The target was the CheY-P phosphatase CheX from Mucispirillum.

Target sequence: MKAEYLNCVMSGVLDVIDQCFHVECKKGKPYVYHYDINLNHLSAVIRMAGDKKGAFVLALSEDDAKKMASALIMEEKQFLDKDVMDAIGEIINMISGSAKGKLTELGFTFKLSTPAFILGKGTRLFKEVEYAPYICVPFSTEIGDFTIQVSLR

Starting minibinder sequence: EDEDEDEDDDLTLRFLVQVSDDPKNPKYKIVDIKYDEDNEPVGVKISKLPNAKNPSSSSAFVYMNGKIIPIPQ

This is the structural model for those sequences.
């Protein structure tokens, strides 16, 4: 994946966090796939199809999912329920939509899926035949910590 | 179309999901999310790894299209 594609994704994240929550968002060090996969429990997945294909994954703990959802809804959520998952879906929709807008300026045409969610410790995207590198970027905010995982080819 | 052997179904995303917390006996499932030609998620296929024996209950699931689909251990 080219660095300019990753920059579009990271810029999309920062724009959405600023526009929706008006909080500071600290970007951590990007890393490639790691064997220690036990950190994230909820993964919201958006598929990219068209000139580029791949996926955006918003991955976070159940506690961080409830915290971010509470901030979006402006109501404290105590349980990981459909309301929380739908709120996280809106966040990844906004992030991926912002990233799409920036990527489209590079000359690509593609579609984004609606979100699908996986709850499971250590969830990771992979291809069954070939290893495809996934770039993971951790983000920290006062309304929750999360990781964006992205593969574009 | 270019019909080389295509085990990479362009309409599928594949995940490896840990469905147990026991570090001495971790259990994994393969979760395939199937997409239609409009790029919408339309199905889930859950497969066990080779050598998996009796499945057990699990708190892991897929949520899409307003439906919860359990991932059995």

All structures and effects of substitutions described here were computed, not measured.

## Mutant 1

With Arg14 to Leu, Phe15 to Tyr, Ala60 to Phe and Gly66 to Asp, the binder was expected to fall short of the starting baseline in binding. No reliable complex was modelled. In the baseline's first strand, Arg14 had formed a salt bridge with target Glu128, and Phe15 had rested against a largely nonpolar patch including target Val45, Ile118 and Leu125. Losing the charge or bringing a hydroxyl into that patch could have been costly, but the four substitutions could not be separated.

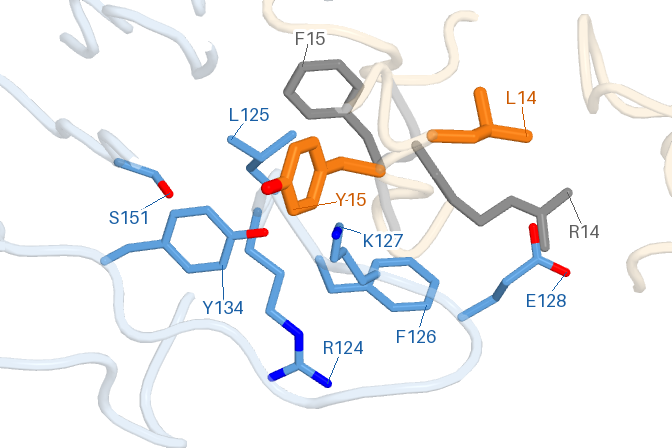
Phe15 to Tyr and Arg14 to Leu are overlaid on the baseline pose near target Leu125, Phe126 and Glu128, with old side chains gray, new ones orange and target residues blue. Only one of the repeated predictions is pictured each time, with dashes for its possible hydrogen bonds; the text goes by what most predictions agree on, which may be fewer bonds.

## Mutant 2

Glu7 to Met and Leu13 to Met were predicted to leave the stability of the complex about unchanged. Position 7, in the binder's helix, made no lasting contact in either form. Met13, in the first strand, still touched target Arg47 and Ala55 and exchanged Leu125 for Val45, suggesting that this site accepted another nonpolar side chain of similar size. Neither substitution was kept.

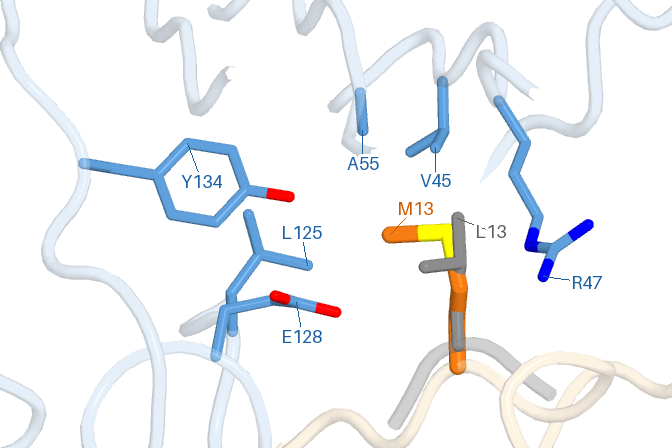
Leu13 to Met is shown with target Val45, Arg47, Ala55 and Leu125.

## Mutant 3

When Glu7 to Val, Arg14 to Leu, Gln18 to Leu and Phe61 to Ala were made, predicted binding was worse. The mutant could not be placed with confidence. Leu14 again removed the charge that had paired with target Glu128, while Ala61, in the fourth strand, lacked the ring that had lain against target Met85 and Leu119. Either loss may have contributed.

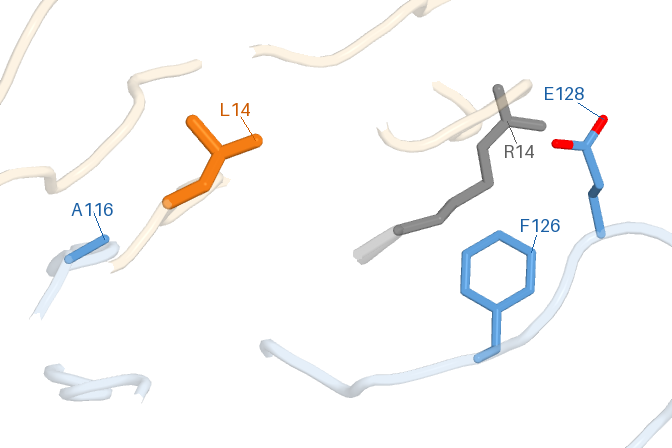
Arg14 to Leu is overlaid on the baseline pose near target Phe126 and Glu128.

## Mutant 4

Carrying Asp9 to Arg, Leu11 to Arg, Ser56 to Gly and Tyr63 to Leu, the binder was predicted to attach more firmly. In the helix, Arg11 rested against target Arg47, which Leu11 had only grazed. In the fourth strand, Leu63 retained the contacts with target Met85 and Phe117, including the backbone hydrogen bond to Phe117, but lost the tyrosine's contact with Lys82 and hydrogen bond to Asp86. Those polar partners therefore seemed dispensable. Positions 9 and 56 stayed off the interface, and the contacts did not clearly explain the gain. This mutant became the baseline.

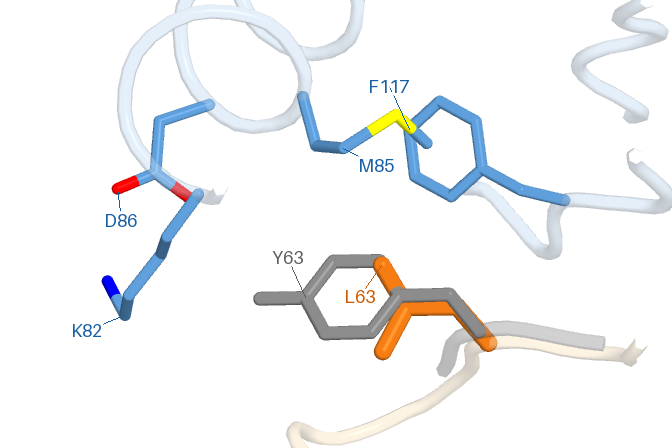
Tyr63 to Leu is shown with target Lys82, Met85, Asp86 and Phe117.

## Mutant 5

The combination of Phe15 to Ile, Asn39 to Tyr, Ala60 to Met and Leu63 back to Tyr was predicted to reduce affinity sharply. No dependable binding mode emerged. Asn39, in a binder loop, had hydrogen-bonded to the side chain of target Arg47 and to the backbone of Arg47 and Lys111. A bulky tyrosine probably could not reproduce that network, and Ile15 offered less surface to the target's nonpolar patch.

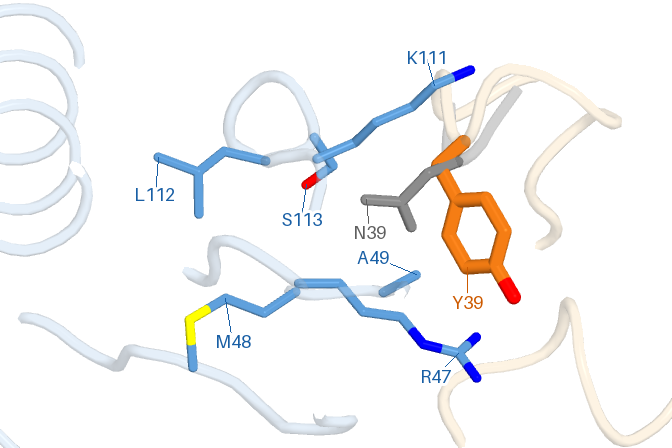
Asn39 to Tyr is shown with target Arg47, Ala49, Lys111 and Ser113.

## Mutant 6

Given Phe15 to His, Gln18 to Trp, Pro41 to Glu and Ala60 to Ser, the mutant was expected to bind far less well than the baseline. Its position on the target was unresolved. His15 put a polar ring where phenylalanine had met target Val45, Ile118 and Leu125, and Trp18 replaced a side chain that had hydrogen-bonded to target Arg124. Both were plausible liabilities. Loop positions 41 and 60 had been peripheral.

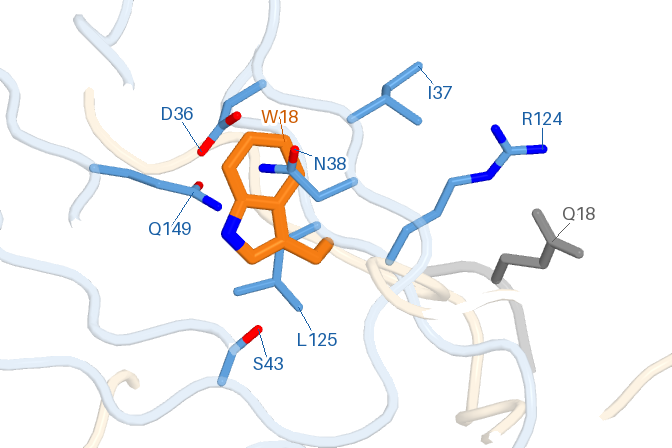
Gln18 to Trp is overlaid on the baseline pose near target Asn38, Arg124 and Leu125.

## Mutant 7

Gln18 to Arg and Phe61 to Trp together had little effect on the predicted stability of the complex. Arg18, in the first strand, made backbone hydrogen bonds with target Lys121 and Gly122 in place of the glutamine's bonds to Arg124. Trp61 kept its hold on target Leu119, and its larger ring also reached Leu80 and Met85. The added contacts brought no net gain, although opposing effects could have cancelled. The baseline was retained.

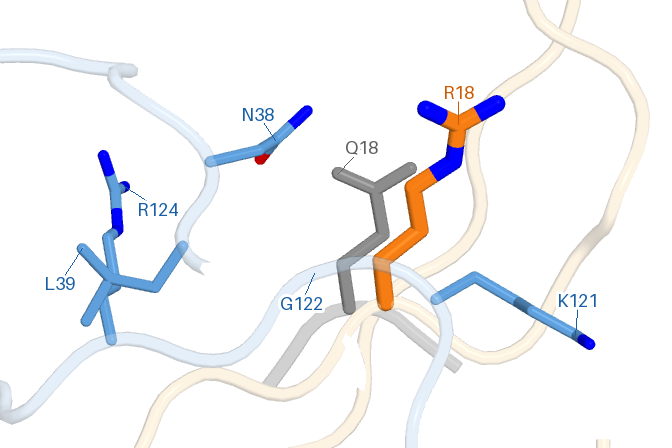
Gln18 to Arg is shown with target Lys121, Gly122 and Arg124.

## Mutant 8

With Glu5 to Leu, Asn39 to Glu, Ala60 to Asp and Ile71 to Tyr in place, the binder was predicted to bind worse. Glu39 formed a salt bridge with target Arg47 but lost the hydrogen bonds to the backbone of Arg47 and Lys111. Unlike an amide, a carboxylate cannot donate a hydrogen bond, and the charge pair apparently did not compensate. The other new residues had no stable target contact, and binder Met64 lost touch with target Ala116.

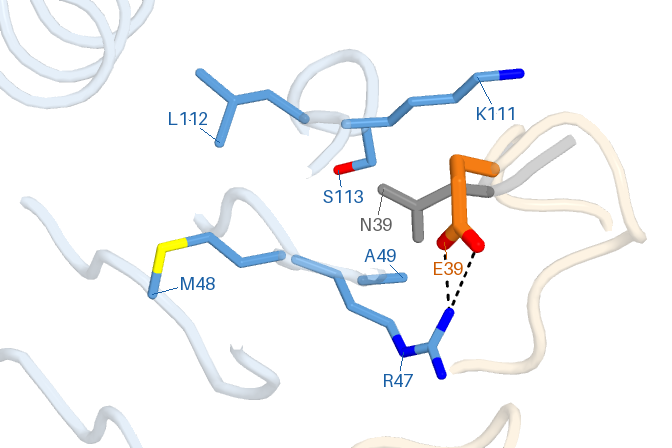
Asn39 to Glu is shown with target Arg47, Ala49, Lys111 and Ser113.

## Mutant 9

Bearing Val17 to Gln, Gln18 to Glu, Asp38 to Ser and Ile71 to Phe, the binder was expected to attach much less firmly. The model gave no trustworthy arrangement of the two chains. Val17, in the first strand, had contacted target Ile118, a poor partner for a polar glutamine. Gln18 had bonded to target Arg124, and the backbone of loop residue Asp38 to target Lys111. The responsible substitution could not be identified.

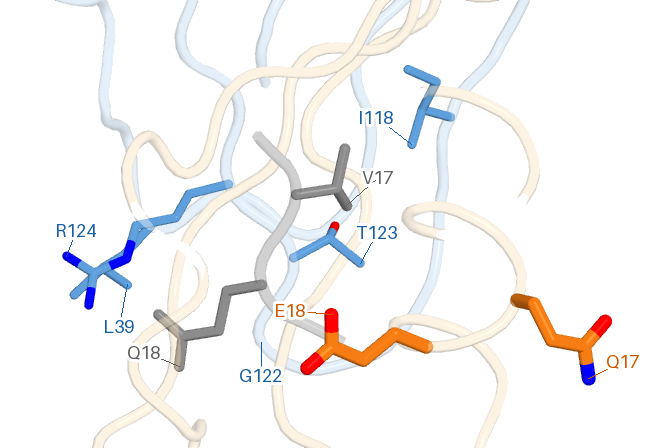
Gln18 to Glu and Val17 to Gln are overlaid on the baseline pose near target Ile118, Thr123 and Arg124.

## Mutant 10

Arg9 to Ile, Leu16 to Tyr, Asp21 to Tyr and Asn39 to Tyr were, as a set, strongly affinity-reducing in the prediction. As in mutant 5, which shared Tyr39, no convincing complex formed, consistent with a need for the asparagine's hydrogen bonds. However, large rings also replaced Leu16, next to target Phe126, and loop residue Asp21, whose charge had complemented target Lys121.

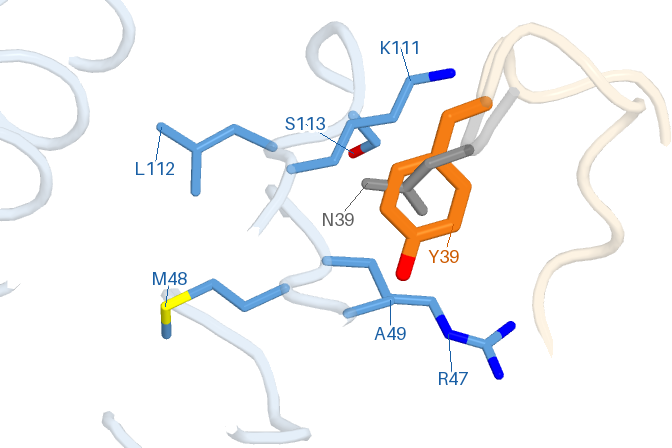
Asn39 to Tyr is shown with target Arg47, Met48, Lys111 and Ser113.

## Mutant 11

Given Asp4 to Tyr, Leu13 to Glu, Tyr35 to Glu and Glu40 to Thr, binding was expected to fall well short of the baseline. The binder found no well-defined placement. Leu13 had covered target Arg47 and Ala55, and Tyr35, in the second strand, had covered Arg47 and Ser113. Glutamates might have paired with the arginine, but they sacrificed nonpolar surface. The shorter Thr40 may also have missed the glutamate's hydrogen bonds to target Thr114.

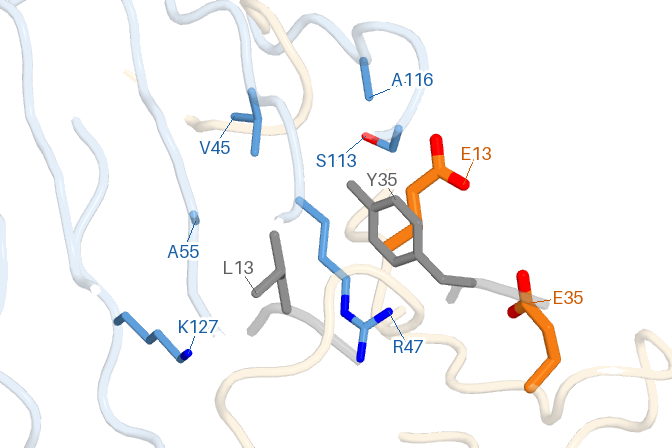
Leu13 to Glu and Tyr35 to Glu are overlaid on the baseline pose near target Val45, Arg47, Ala55 and Ser113.

## Mutant 12

The loop substitutions Val19 to Asp, Asn39 to Asp, Asn65 to His and Ile71 to Asn were predicted to destabilize the complex. Although nearly the same shape as asparagine, Asp39 held only a salt bridge with target Arg47, losing the bonds to the target backbone and the contacts with Ala49 and Ser113. With mutant 8, this suggested that the amide mattered more than a complementary charge. The other three positions touched the target little or not at all.

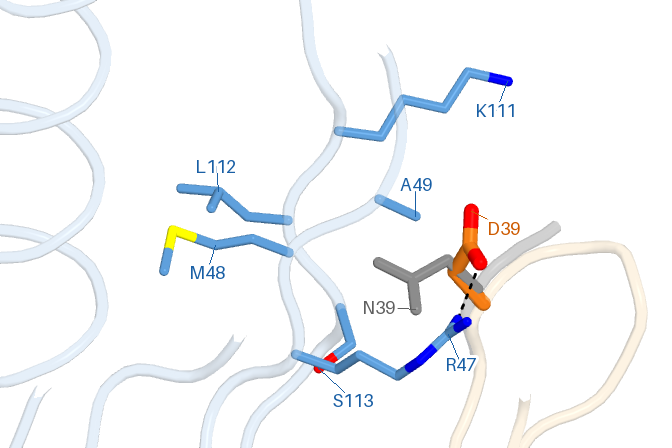
Asn39 to Asp is shown with target Arg47, Ala49, Lys111 and Ser113.

## Mutant 13

When Leu16 to Gln and Phe61 to Tyr were introduced, the binder was predicted to bind about equally well. Gln16 still lay against target Phe126, while its backbone hydrogen bond moved from Phe126 to Arg124. Tyr61 preserved the side-chain and backbone contacts with target Leu119. Both sites appeared to tolerate added polarity, and neither substitution was adopted.

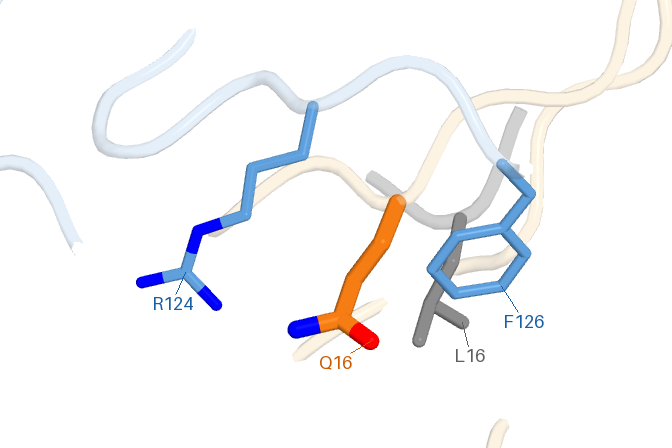
Leu16 to Gln is shown with target Arg124 and Phe126.

## Mutant 14

Carrying Leu49 to Gly and Phe61 to Trp, the binder was predicted to attach much more firmly. Position 49, in the third strand, had no persistent target contact before or after, and Trp61 engaged target Leu119 as phenylalanine had. Elsewhere, binder Phe15 gained a contact with target Arg124 and binder Gln18 a backbone hydrogen bond with target Lys121, while binder Val17 left target Ile118. These modest shifts did not account for so large a gain. Trp61 had brought no net benefit in mutant 7, but with a different partner substitution, so credit could not be assigned. This mutant became the baseline.

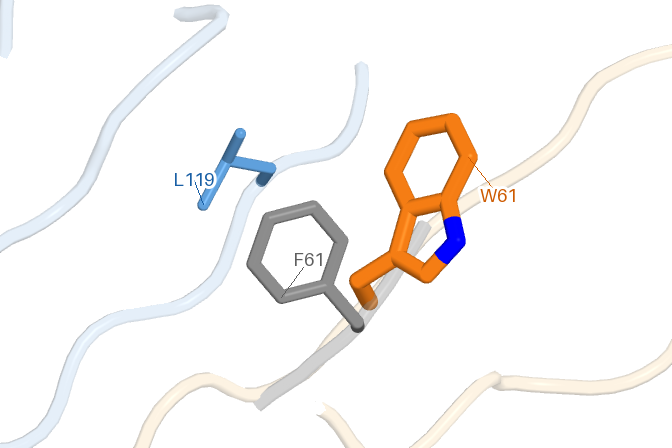
Phe61 to Trp is shown with target Leu119.

## Mutant 15

Phe15 to Met, Leu16 to Ala, Asn39 to Gln and Glu40 to Lys were predicted to lower affinity greatly. Met15 lost contact with target Arg124, and the small Ala16 kept target Phe126 but no longer reached target Tyr35 or Arg124. Gln39 still bonded to target Arg47 and gained a backbone bond with Thr114, yet lost the bonds to the Arg47 and Lys111 backbone, suggesting that the amide's reach mattered too. Lys40 gave up the glutamate's hydrogen bonds to target Thr114.

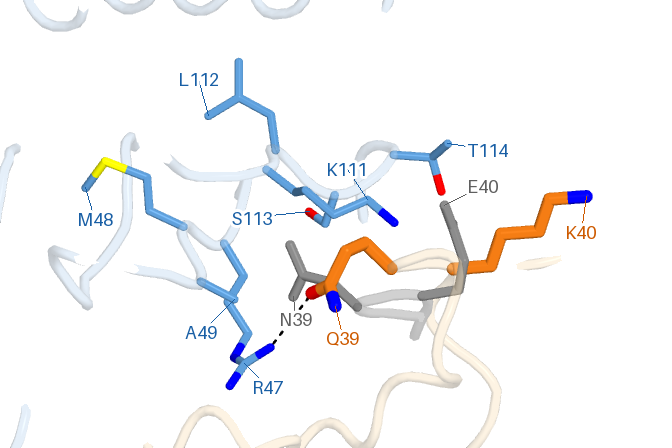
Asn39 to Gln and Glu40 to Lys are shown with target Arg47, Lys111, Ser113 and Thr114.

## Mutant 16

With Arg11 to Lys, Arg14 to Val, Phe15 to Leu and Leu16 to Ala, the mutant was expected to bind far more weakly than the baseline. Lys11, like the arginine in this baseline, only brushed target Arg47. Val14 and Ala16 maintained backbone pairing with the target, but Leu15 lost target Val45 and Arg124, and Ala16 lost side-chain contact with target Tyr35 and Arg124. Strand pairing evidently did not suffice when the side chains along it were smaller.

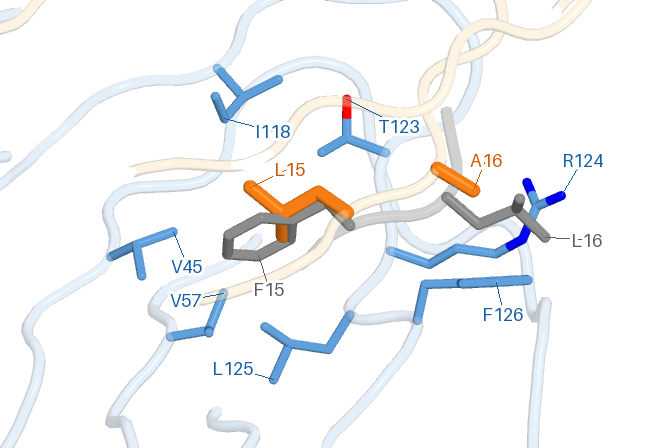
Phe15 to Leu and Leu16 to Ala are shown with target Val45, Ile118, Arg124, Leu125 and Phe126.

## Mutant 17

Arg11 to Lys, Arg14 to Lys, Phe15 to Ile and Tyr35 to Phe were predicted to destabilize the complex severely. Despite keeping the charge, Lys14 lost the backbone hydrogen bond with target Phe126, and Ile15 no longer reached target Val45 or Arg124. Binder Gln18 and Asp21 also lost their bonds to target Lys121. Phe35 and Lys11 reproduced the earlier contacts, so a loosened first strand was the likelier cause.

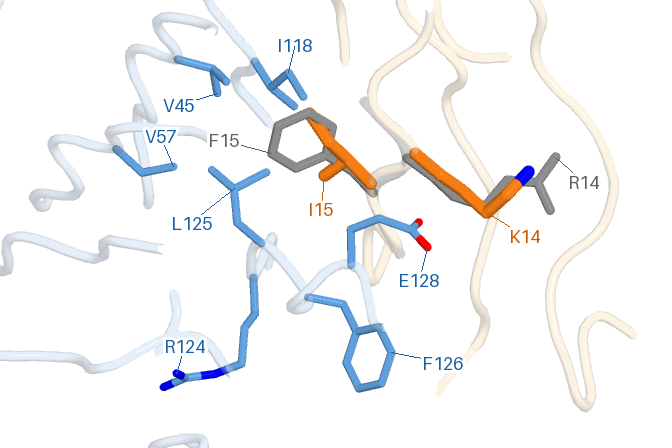
Phe15 to Ile and Arg14 to Lys are shown with target Val45, Ile118, Phe126 and Glu128.

## Mutant 18

When Gln18 to Arg and Ser20 to Asn were made, predicted binding was far worse. Arg18 kept the backbone hydrogen bond with target Lys121, added one with Gly122 and lay against both, while loop residue Asn20 scarcely reached Lys121. The contacts did not explain the decline. A positive charge near target Lys121 and Arg124 may have been unfavorable, and could have masked a benefit of Trp61 in mutant 7, but Arg18 was never tested alone.

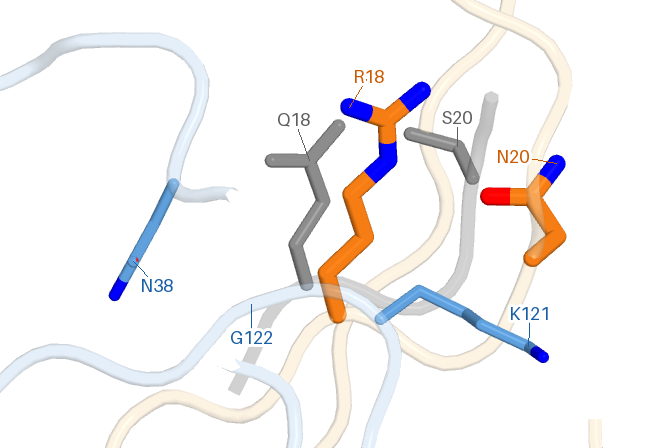
Gln18 to Arg and Ser20 to Asn are shown with target Asn38, Lys121 and Gly122.

## Final design and target preferences

Mutant 14 was the best design overall, with a confidently modelled interface and much stronger predicted binding than the start. It carried Asp9 to Arg, Leu11 to Arg, Ser56 to Gly and Tyr63 to Leu from mutant 4, plus Leu49 to Gly and Phe61 to Trp.

Final sequence: EDEDEDEDRDRTLRFLVQVSDDPKNPKYKIVDIKYDEDNEPVGVKISKGPNAKNPGSSSAWVLMNGKIIPIPQ

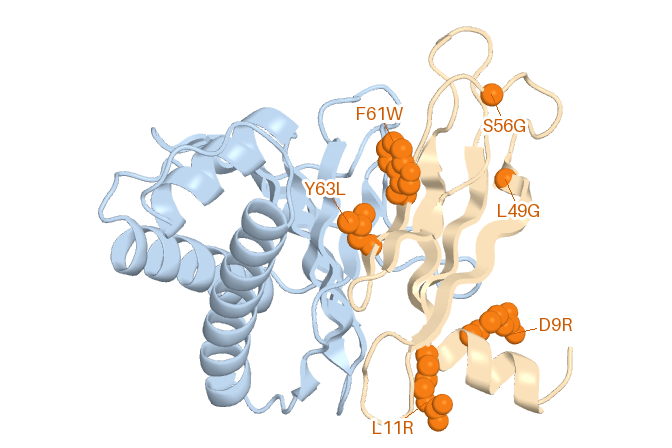
The final complex is shown with the target pale blue, the binder pale orange and side chains that differ from the start as orange spheres.

Because substitutions were always made in groups, the preferences at single positions remained inferences. The predictions favored a binder that paired backbone to backbone with the target in two places: its first strand along target Lys121 to Phe126, and its fourth along Phe117 to Leu119. On the first strand they favored Leu or Met at 13, Arg at 14, Phe at 15 against target Val45, Ile118 and Leu125, a side chain longer than alanine at 16, and Gln at 18. On the fourth they favored an aromatic ring at 61 against target Leu119, with Trp in the best design, and Leu at 63 against target Met85 and Phe117.

Around these strands, the favored binder residues were an aromatic at 35 against target Arg47, Asn39 bonding to the backbone of target Arg47 and Lys111, and Glu40 bonding to target Thr114. Binder Asp10 and Asp21 supplied salt bridges to target Lys53 and Lys121. Every mutant that replaced Arg14, Phe15 or Asn39 fared worse. The predictions thus argued against thinning the first strand's side chains or trading the Asn39 amide for an acid, even when a new salt bridge resulted.